The target was a DUF4625 domain-containing protein from unclassified Bacteroidales: MITNTSMKIKTPITLMLLCALCACGSSSKEQDKVPPEIIPIGDYASPRNCQVFRRGGTLPFAYAFGDNVELGSFNLEIHNNFDHHTHSTEAGECKQDPVKEPVHPWIFNQDYPIPANLDYYESEIDIPIPTDIDPGEYHFMIRVTDASGWQQLRSVSIRIAE

The starting binder was an antibody Fv: VH: EVQLVESGGGLVKPGGSLKLSCAASGFTFSDYYMSWVRQTPEKRLEWVATISRSGGRKYYPDSVKGRFTISRDNAKNSLYLQMSSLRSEDTAMYYCARIGQDAKLNGILDYWGQGTSVTVSS VL: EIVLTQSPALMAASPGEKVTITCSVSLSDRYGRLFWYQQKSETSPKPWIYGKSNLASGVPVRFSGSGSGTSYSLTISSMEAEDAATYYCQQSLNIPSTFGGGTKLEIK

Predicted complex (target, then binder):
């Protein structure tokens, strides 16, 4: 159980105090605080909003990531949307099923490293879709983190059919 | 030294087919995305196709989608472009190019071959 | 599709002159990831400038790149005969990847 491996609080406080006392002379250049970007590959982006996949099939993941300095890692997460909750998405264009209670929903959550020293990376991942999950509406969540810890999130609405 | 050598160009009539090849050496071919780029007689550069490291992802502009197929054989360090239903506007010098993976050159076409000429003429 | 407009299409410069070539992008993005290539007669293009202002290996320091948003420039601080070539800009963050029409630079 390694959740919010909360950054050790001592480091920020200690470092801040030390810098203040030592008049930290590192050129006061503003650190880059631009979050990384999740880049669709035009019409080849996968999954696309409202896309339908079948149980037992394969969900091909096709997005690129960009950062102005250096990328770190990314995470792919899938959860049901049987209650029609909202993320940042184009979901207004998708047909909705009746609300339902999950019985055996697909739960997917996987971290992926990005090789060091890259400011652009194009992923190539195929995700097997289990045969025994509830069909219906799901959210596909893409989170990218740069080497400095800044993040970007993209939510894509998908559907799993029989 | 990185080398990319194209072959297979020539004269072909409209509606014909042609297969281009690119032999790669001097780098670990399977670690890189590869592209075909063409240069028209008017000297305009046009992206033609890109293929992922494994060959599992292939990308095309609308101008060639459905007519051209990019492929690779990582065991032979070779990149291919199968062209069919050729048109006069496909007349160009076709370059094999590597997409840079270096932190400084990531995303740029960092090495190009010498090109192979394709002429589509009735 | 992102359109790249290079200006001028053709120019000449005497040795020692400052040269500026521009590339306008029809759609701004956050990264401004734009590349420059040099192509000499009867050769394939070579990477020249990447990231906005970074020189590719072997590029003389008299070259520089600048710009942001929708406007980018390649500058030669002092023209030399060997700089006569065609220069292309490219964007590769959005499909289809596109090139500018080129700027042919002649020595005179």
């Amino acid at each position: 159980m390694i959740t919010n491996t909360s950054m050790k609080i001592k480091t920020p406080i200690t470092l801040m105090l030390l810098c203040a006392l030592c008049a930290c002379g590192s050129s006061s250049k503003e650190q880059d605080k631009v979050p990384p970007e999740i880049i669709p590959i035009g019409d080849y982006a996968s999954p696309r909003n409202c896309q339908v996949f079948r149980r037992g099939g394969t969900l091909p993941f096709a997005y690129a990531f960009g950062d102005n300095v250096e990328l770190g890692s990314f995470n792919l997460e899938i959860h049901n949307n049987f209650d029609h909750h909202t993320h940042s998405t184009e979901a207004g264009e998708c047909k909705q099923d009746p609300v339902k209670e999950p019985v055996h929903p697909w739960i997917f959550n996987q971290d992926y490293p990005i090789p060091a020293n890259l400011d652009y990376y194009e992923s190539e991942i195929d995700i097997p879709i289990p045969t025994d999950i509830d069909p219906g509406e799901y959210h596909f969540m893409i989170r990218v983190t740069d080497a400095s810890g800044w993040q970007q999130l993209r939510s894509v609405s998908i559907r799993i059919a029989e | 030294e990185v080398q990319l050598v194209e072959s297979g160009g020539g004269l072909v009539k409209p509606g014909g087919s042609l297969k281009l090849s690119c032999a790669a050496s001097g780098f670990t071919f399977s670690d890189y995305y590869m592209s075909w780029v063409r240069q028209t007689p008017e000297k305009r550069l046009e992206w033609v196709a890109t293929i992922s490291r494994s060959g599992g992802r292939k990308y095309y502009p609308d101008s060639v989608k459905g007519r051209f197929t990019i492929s690779r054989d990582n065991a032979k360090n070779s990149l291919y472009l199968q062209m069919s239903s050729l048109r006069s506007e496909d007349t160009a010098m076709y370059y094999c190019a590597r997409i840079g993976q270096d932190a400084k050159l990531n995303g740029i076409l960092d090495y190009w071959g010498q090109g192979t000429s394709v002429t589509v003429s009735s | 599709e992102i359109v790249l407009t290079q200006s001028p299409a053709l120019m000449a410069a005497s040795p020692g002159e400052k040269v500026t070539i521009t590339c306008s992008v029809s759609l701004s993005d956050r990264y401004g990831r734009l590349f420059w290539y040099q192509q000499k007669s009867e050769t394939s293009p070579k990477p020249w400038i990447y990231g906005k202002s970074n020189l590719a290996s072997g590029v003389p320091v008299r070259f520089s790149g600048s710009g942001s948003g929708t406007s980018y420039s390649l500058t030669i601080s002092s023209m030399e005969a060997e700089d006569a070539a065609t220069y292309y800009c490219q964007q590769s963050l959005n499909i289809p990847s596109t090139f500018g029409g080129g700027t042919k630079l002649e020595i005179k």

The site combined acidic strand residues (Glu37, Glu122, Glu124, Asp126) with nonpolar and aromatic surface (Ile39, Ile41, Tyr44, Pro60, Ala62, Tyr120). Binder residues are marked heavy or light throughout, unmarked residues are the target's, and numbering runs sequentially along each chain. Structures were computed, as was each swap's effect on binding; nothing was measured.

The first step was heavy Gly56→Asp, in CDR-H2, where the glycine backbone hydrogen-bonded to Glu124. It was computed to be strongly unfavorable, and the start remained the incumbent, the best design so far. No reliable pose emerged, but a carboxylate near Glu124 and Asp126 would probably be repelled.

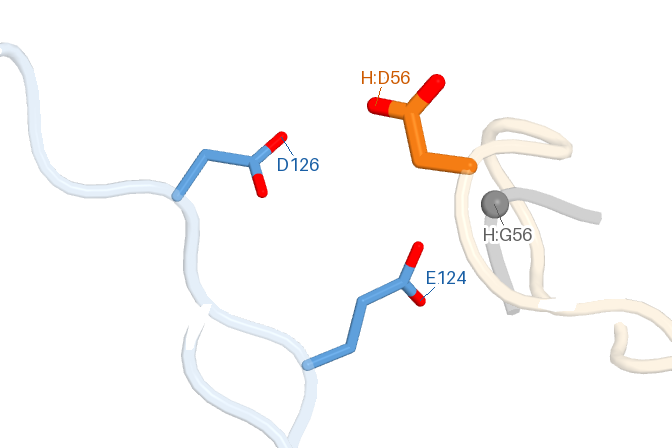
Heavy Gly56→Asp near Glu124 and Asp126, with the old residue gray, the new one orange and target residues blue. Only one of the repeated predictions is pictured each time, with dashes for its possible hydrogen bonds; the description keeps to bonds found in a majority of the models.

Step two combined heavy Tyr33→Arg/Asn106→Pro with light Ile95→Leu. The tyrosine had rested on Glu122 and hydrogen-bonded to its backbone, the asparagine had bonded to the Tyr120 backbone, and the isoleucine had touched Ile41 and Tyr44. The result was a predicted gain, and all three swaps were carried forward. In a shifted pose, heavy Arg33 formed a salt bridge with Glu122, heavy Pro106 lay against Tyr120, and light Leu95 against Ile41. Heavy Arg53 also paired with Glu124, and heavy Ser54 switched from Glu124 to Asp126, while heavy Gly56 and heavy Arg57 lost their bonds to Glu124 and Phe61, respectively. Better charge matching along the acidic strand was a plausible cause, though no swap was isolated.

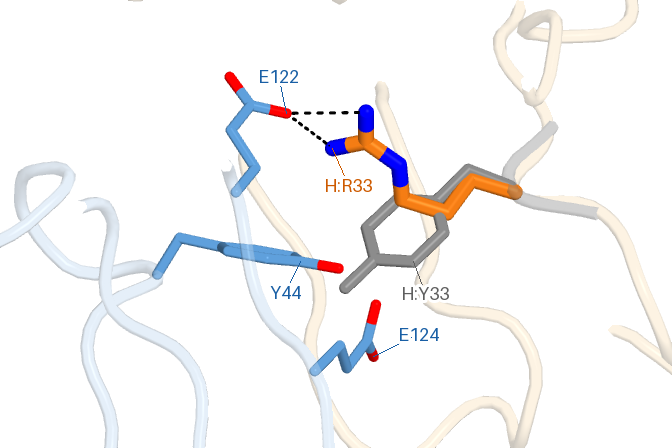
Heavy Tyr33→Arg with Tyr44, Glu122 and Glu124, the old binder laid onto the new pose.

Step three tried heavy Ser54→His/light Tyr31→His. The serine bonded to Asp126. The tyrosine, in CDR-L1, nestled among Glu37, Ile39, Gly66, Asp67, Asp119 and Tyr120, hydrogen-bonding to Glu37 and the Asp67 backbone. This variant was expected to be a much weaker binder and was dropped. It could not be placed with confidence, although histidine may have been too short to reproduce the tyrosine's contacts.

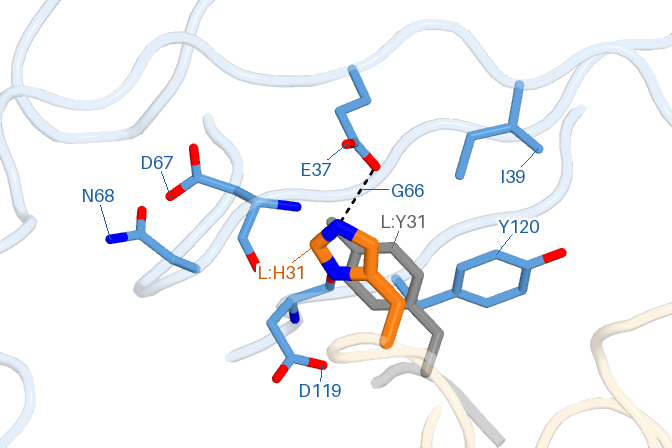
Light Tyr31→His among Glu37, Ile39, Gly66, Asp67 and Tyr120.

In step four, heavy Ser54→Gly/light Leu93→Glu replaced the same serine and a leucine resting on Tyr120. A predicted loss followed, and the incumbent stayed. The glycine made no lasting contact, the glutamate only grazed Tyr120, and light Tyr31 lost its bond to Asp67. Either the missing hydroxyl or an extra negative charge facing an acidic target could have been responsible.

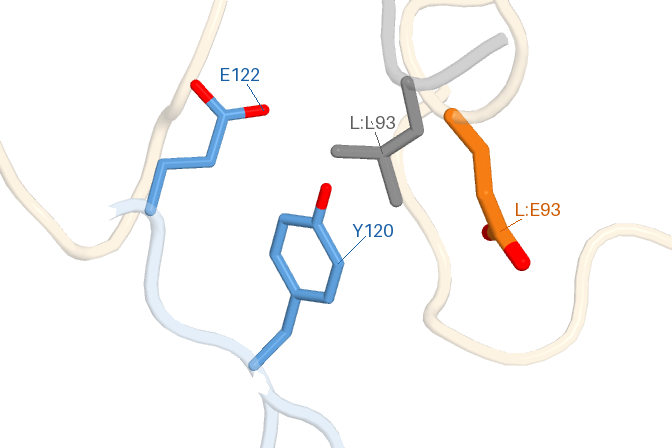
Light Leu93→Glu beside Tyr120 and Glu122.

Step five was heavy Arg57→Phe/light Tyr31→Asn. The arginine then lay against Tyr44 and Pro60, and the tyrosine occupied its niche by Glu37. The pair was computed to be highly unfavorable and was discarded. With no dependable pose, the effect of a rigid ring in CDR-H2 could not be separated from that of removing one from CDR-L1.

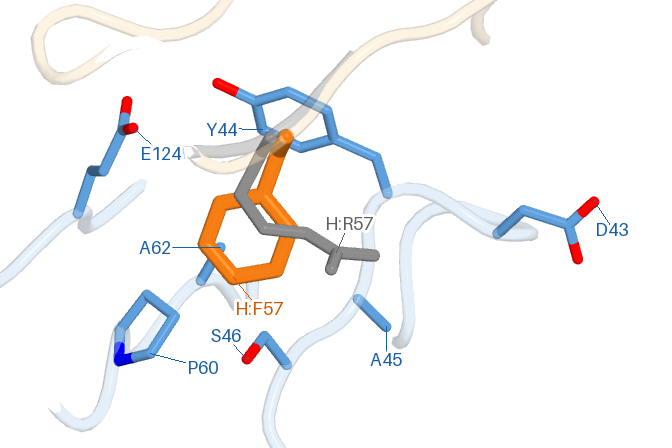
Heavy Arg57→Phe near Tyr44, Pro60, Ala62 and Glu124, the variant laid onto the earlier pose.

Step six, heavy Ser52→Thr/light Leu95→Ile, changed a serine hydrogen-bonded to Glu124 and returned the leucine on Ile41 to its starting identity. The predicted loss was large, so neither was kept. Threonine touched Glu124 without the hydrogen bond, isoleucine met Tyr44 instead of Ile41, and light Tyr31 again lost its Asp67 bond. Both new side chains branch close to the backbone, which may have suited the shifted pose poorly.

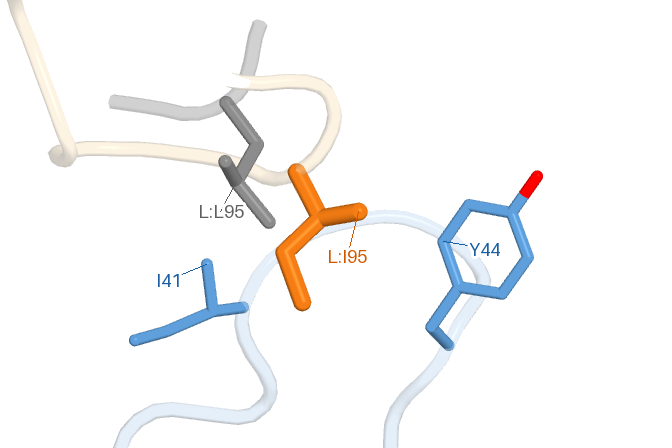
Light Leu95→Ile beside Ile41 and Tyr44.

Step seven made heavy Gly56→Ser/light Pro96→Leu, at positions that had no persistent target contact in the incumbent. Expected to be a stronger binder, this design became the incumbent. The serine hydrogen-bonded to Asp126, while the leucine only brushed Tyr44. Heavy Arg57 gained bonds to the backbones of Phe61 and Ile125, and the backbone of light Asn94 bonded to Tyr120. A neutral hydrogen-bond donor probably suited this acidic spot where aspartate had not, although the leucine may have contributed by reshaping CDR-L3.

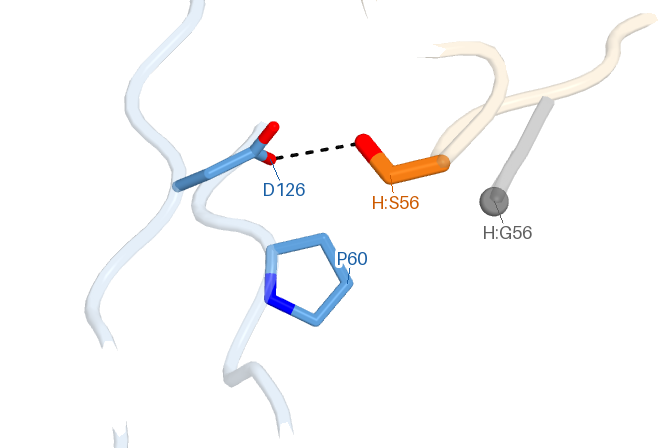
Heavy Gly56→Ser beside Pro60 and Asp126.

Step eight, heavy Lys58→Ala, shortened a residue in marginal contact with Tyr44. Predicted binding was essentially unchanged, and the lysine stayed. Alanine made the same faint contact, suggesting that the long, charged side chain added little.

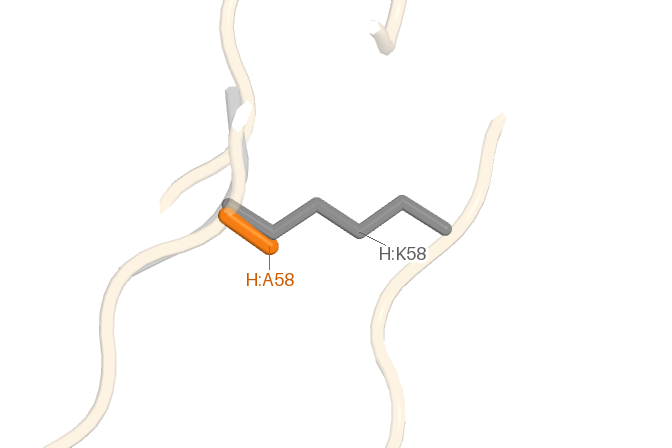
Heavy Lys58→Ala, with no target residue close enough to draw.

Step nine introduced heavy Arg33→Asn/light Tyr31→Asn. The arginine paired with Glu122 and leaned on Glu124, and the tyrosine still bonded to Glu37 and Asp67. The combination was computed to be far less favorable than the incumbent. Heavy Asn33 scarcely reached Glu124, and light Asn31 retained only the contact with Tyr120. A salt bridge from light Arg30 to Glu37 returned, but apparently could not make up for what the short amides gave away.

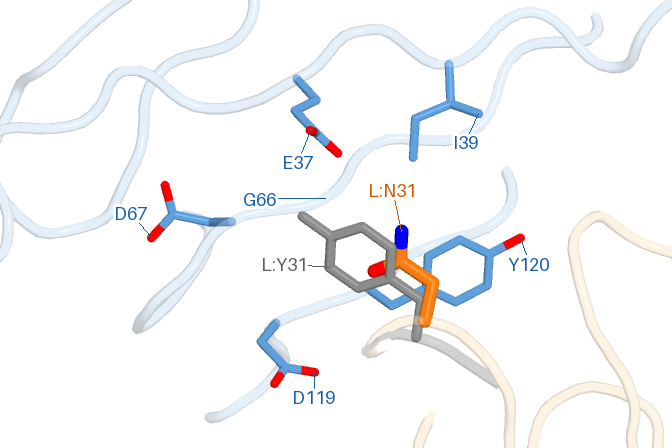
Light Tyr31→Asn among Glu37, Ile39, Gly66, Asp67, Asp119 and Tyr120.

Step ten, light Tyr31→Asn/Leu95→Asn, altered that tyrosine along with a leucine that touched Ile41 and Glu122 and bonded to the latter through its backbone. It brought a large predicted loss and was set aside. No trustworthy pose was found; small polar residues presumably covered Ile39 and Ile41 less well than the side chains they replaced.

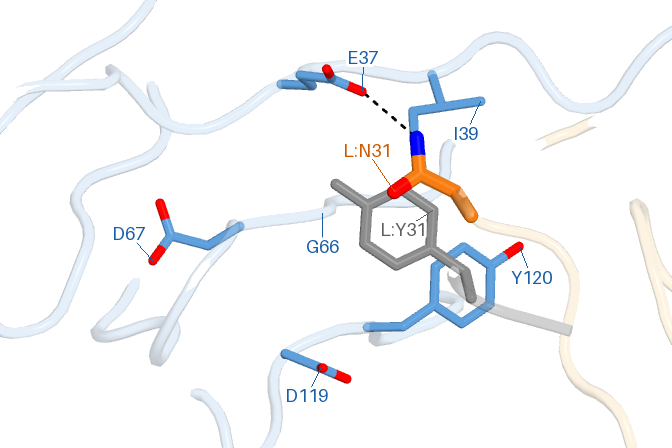
Light Tyr31→Asn, shown with Glu37, Ile39, Asp67 and Tyr120.

Step eleven joined heavy Gln101→Ile to light Gly32→Leu/Leu93→Asn. Only the leucine had reached the target, glancing off Tyr120. The set was computed to be about neutral and was not adopted. Heavy Ile101 and light Leu32 found no steady partner, light Asn93 kept the faint contact, and some neighboring packing rearranged. Hydrophobic bulk seemed to offer nothing where it met no target surface.

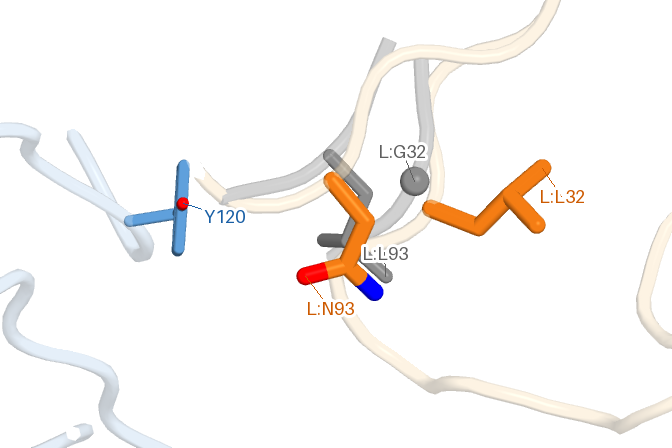
Light Gly32→Leu/Leu93→Asn, shown with Tyr120.

Step twelve paired heavy Arg33→Ala/Tyr59→Asn with light Leu93→Val, replacing the partner of Glu122, a ring lying against Tyr44, and the leucine at the edge of Tyr120. The design was expected to be a far weaker binder and went no further. Its pose was uncertain. Since light position 93 had just tolerated asparagine, the two heavy swaps were the likelier causes.

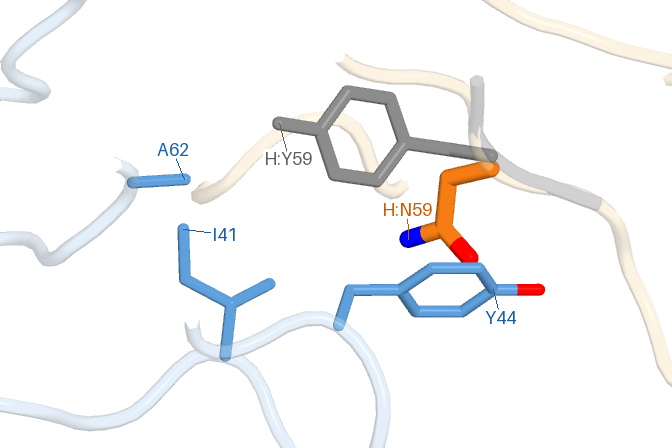
Heavy Tyr59→Asn near Ile41, Tyr44 and Ala62, the variant laid onto the earlier pose.

Step thirteen was heavy Arg57→Ile alone. By then the arginine touched Pro60 and Ala62, bonded to the Phe61 and Ile125 backbones, and formed salt bridges with Glu124 and Asp126. The swap was computed to be favorable and gave a new incumbent. Isoleucine kept only the packing against Pro60 and Ala62, while heavy Ser56 settled onto Pro60 and heavy Tyr59 onto Ile41. A compact aliphatic group probably fitted this nonpolar patch better. Arginine's polar contacts may not have repaid the cost of desolvating and immobilizing it, especially with other binder residues already serving those acids.

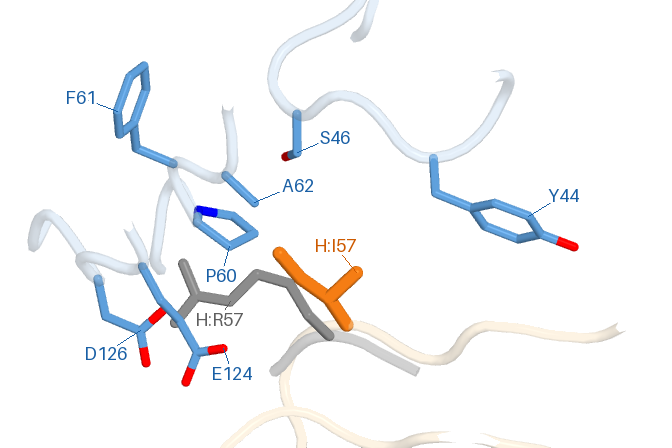
Heavy Arg57→Ile with Pro60, Phe61, Ala62, Glu124 and Asp126.

Step fourteen repeated heavy Lys58→Ala, with the lysine still just skimming Tyr44. Predicted binding again held level, and the incumbent was retained. Alanine skimmed Tyr44 too, so this side chain appeared dispensable with either neighbor.

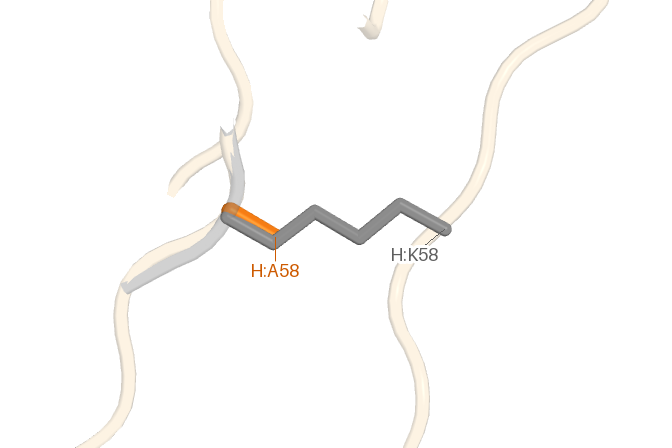
Heavy Lys58→Ala, with no target residue within drawing range.

Step fifteen combined heavy Ser54→Trp/Ser56→Lys with light Tyr31→Lys. Both serines bonded to Asp126, the second also touched Pro60, and the tyrosine filled its niche between Glu37 and Tyr120. The outcome was a large predicted loss, and the swaps were rejected. The Fv was modelled in a different pose, with heavy Trp54 against Gln31, Asp32, Val34, Asn68 and Val69, heavy Lys56 paired with Glu70, and light Lys31 with Glu122. Removing anchors at both ends of the site probably undid the original fit, and new salt bridges did not compensate.

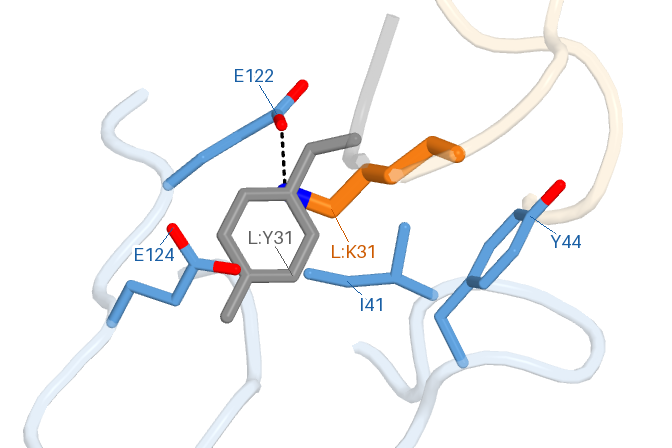
Light Tyr31→Lys with Ile41, Tyr44, Glu122 and Glu124, the old binder laid onto the new pose.

Step sixteen, light Asn94→Ala, trimmed a residue that touched Ile41 and bonded to Tyr120 through both side chain and backbone. It made little computed difference, and the asparagine remained. Alanine preserved the Ile41 contact and the backbone bond, implying that the side-chain bond was worth little.

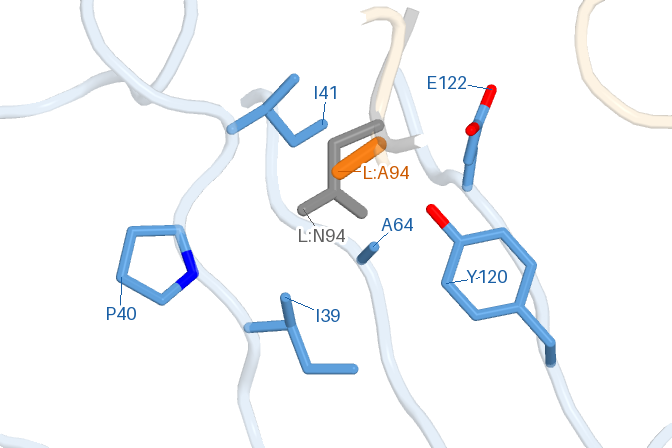
Light Asn94→Ala near Ile39, Ile41, Tyr120 and Glu122.

The best design overall came from step thirteen and was expected to be a much stronger binder than the start, with a confidently modelled interface. It carried heavy Tyr33→Arg/Gly56→Ser/Arg57→Ile/Asn106→Pro and light Ile95→Leu/Pro96→Leu: VH: EVQLVESGGGLVKPGGSLKLSCAASGFTFSDYRMSWVRQTPEKRLEWVATISRSGSIKYYPDSVKGRFTISRDNAKNSLYLQMSSLRSEDTAMYYCARIGQDAKLPGILDYWGQGTSVTVSS VL: EIVLTQSPALMAASPGEKVTITCSVSLSDRYGRLFWYQQKSETSPKPWIYGKSNLASGVPVRFSGSGSGTSYSLTISSMEAEDAATYYCQQSLNLLSTFGGGTKLEIK

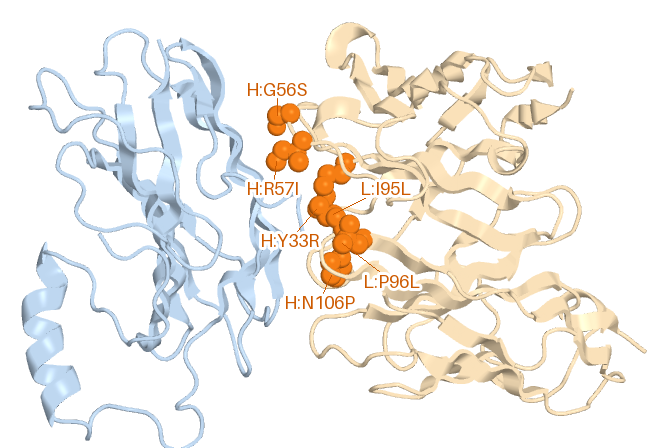
The final complex, with the target pale blue, the binder pale orange and side chains that differ from the start as orange spheres.

Along the acidic strand, the predictions favored arginines at heavy 33 and 53 for Glu122 and Glu124, and small hydroxyl donors at heavy 54 and 56 for Asp126. On the nonpolar surface they favored isoleucine at heavy 57 over Pro60 and Ala62, the only gain traced to a single swap. The preferred design also placed heavy Tyr59 on Ile41 and Tyr44, light Leu95 on Ile41, and heavy Pro106 on Tyr120. Light Tyr31 appeared to anchor the Glu37 end: every variant lacking it suffered a large predicted loss, though each carried other swaps too. Heavy 58 and light 94 tolerated alanine. The predictions argued against an acid at heavy 56 and, less directly because swaps came together, against an acid at light 93, branching near the backbone at heavy 52 or light 95, bulk at heavy 54, and shortening heavy Arg33.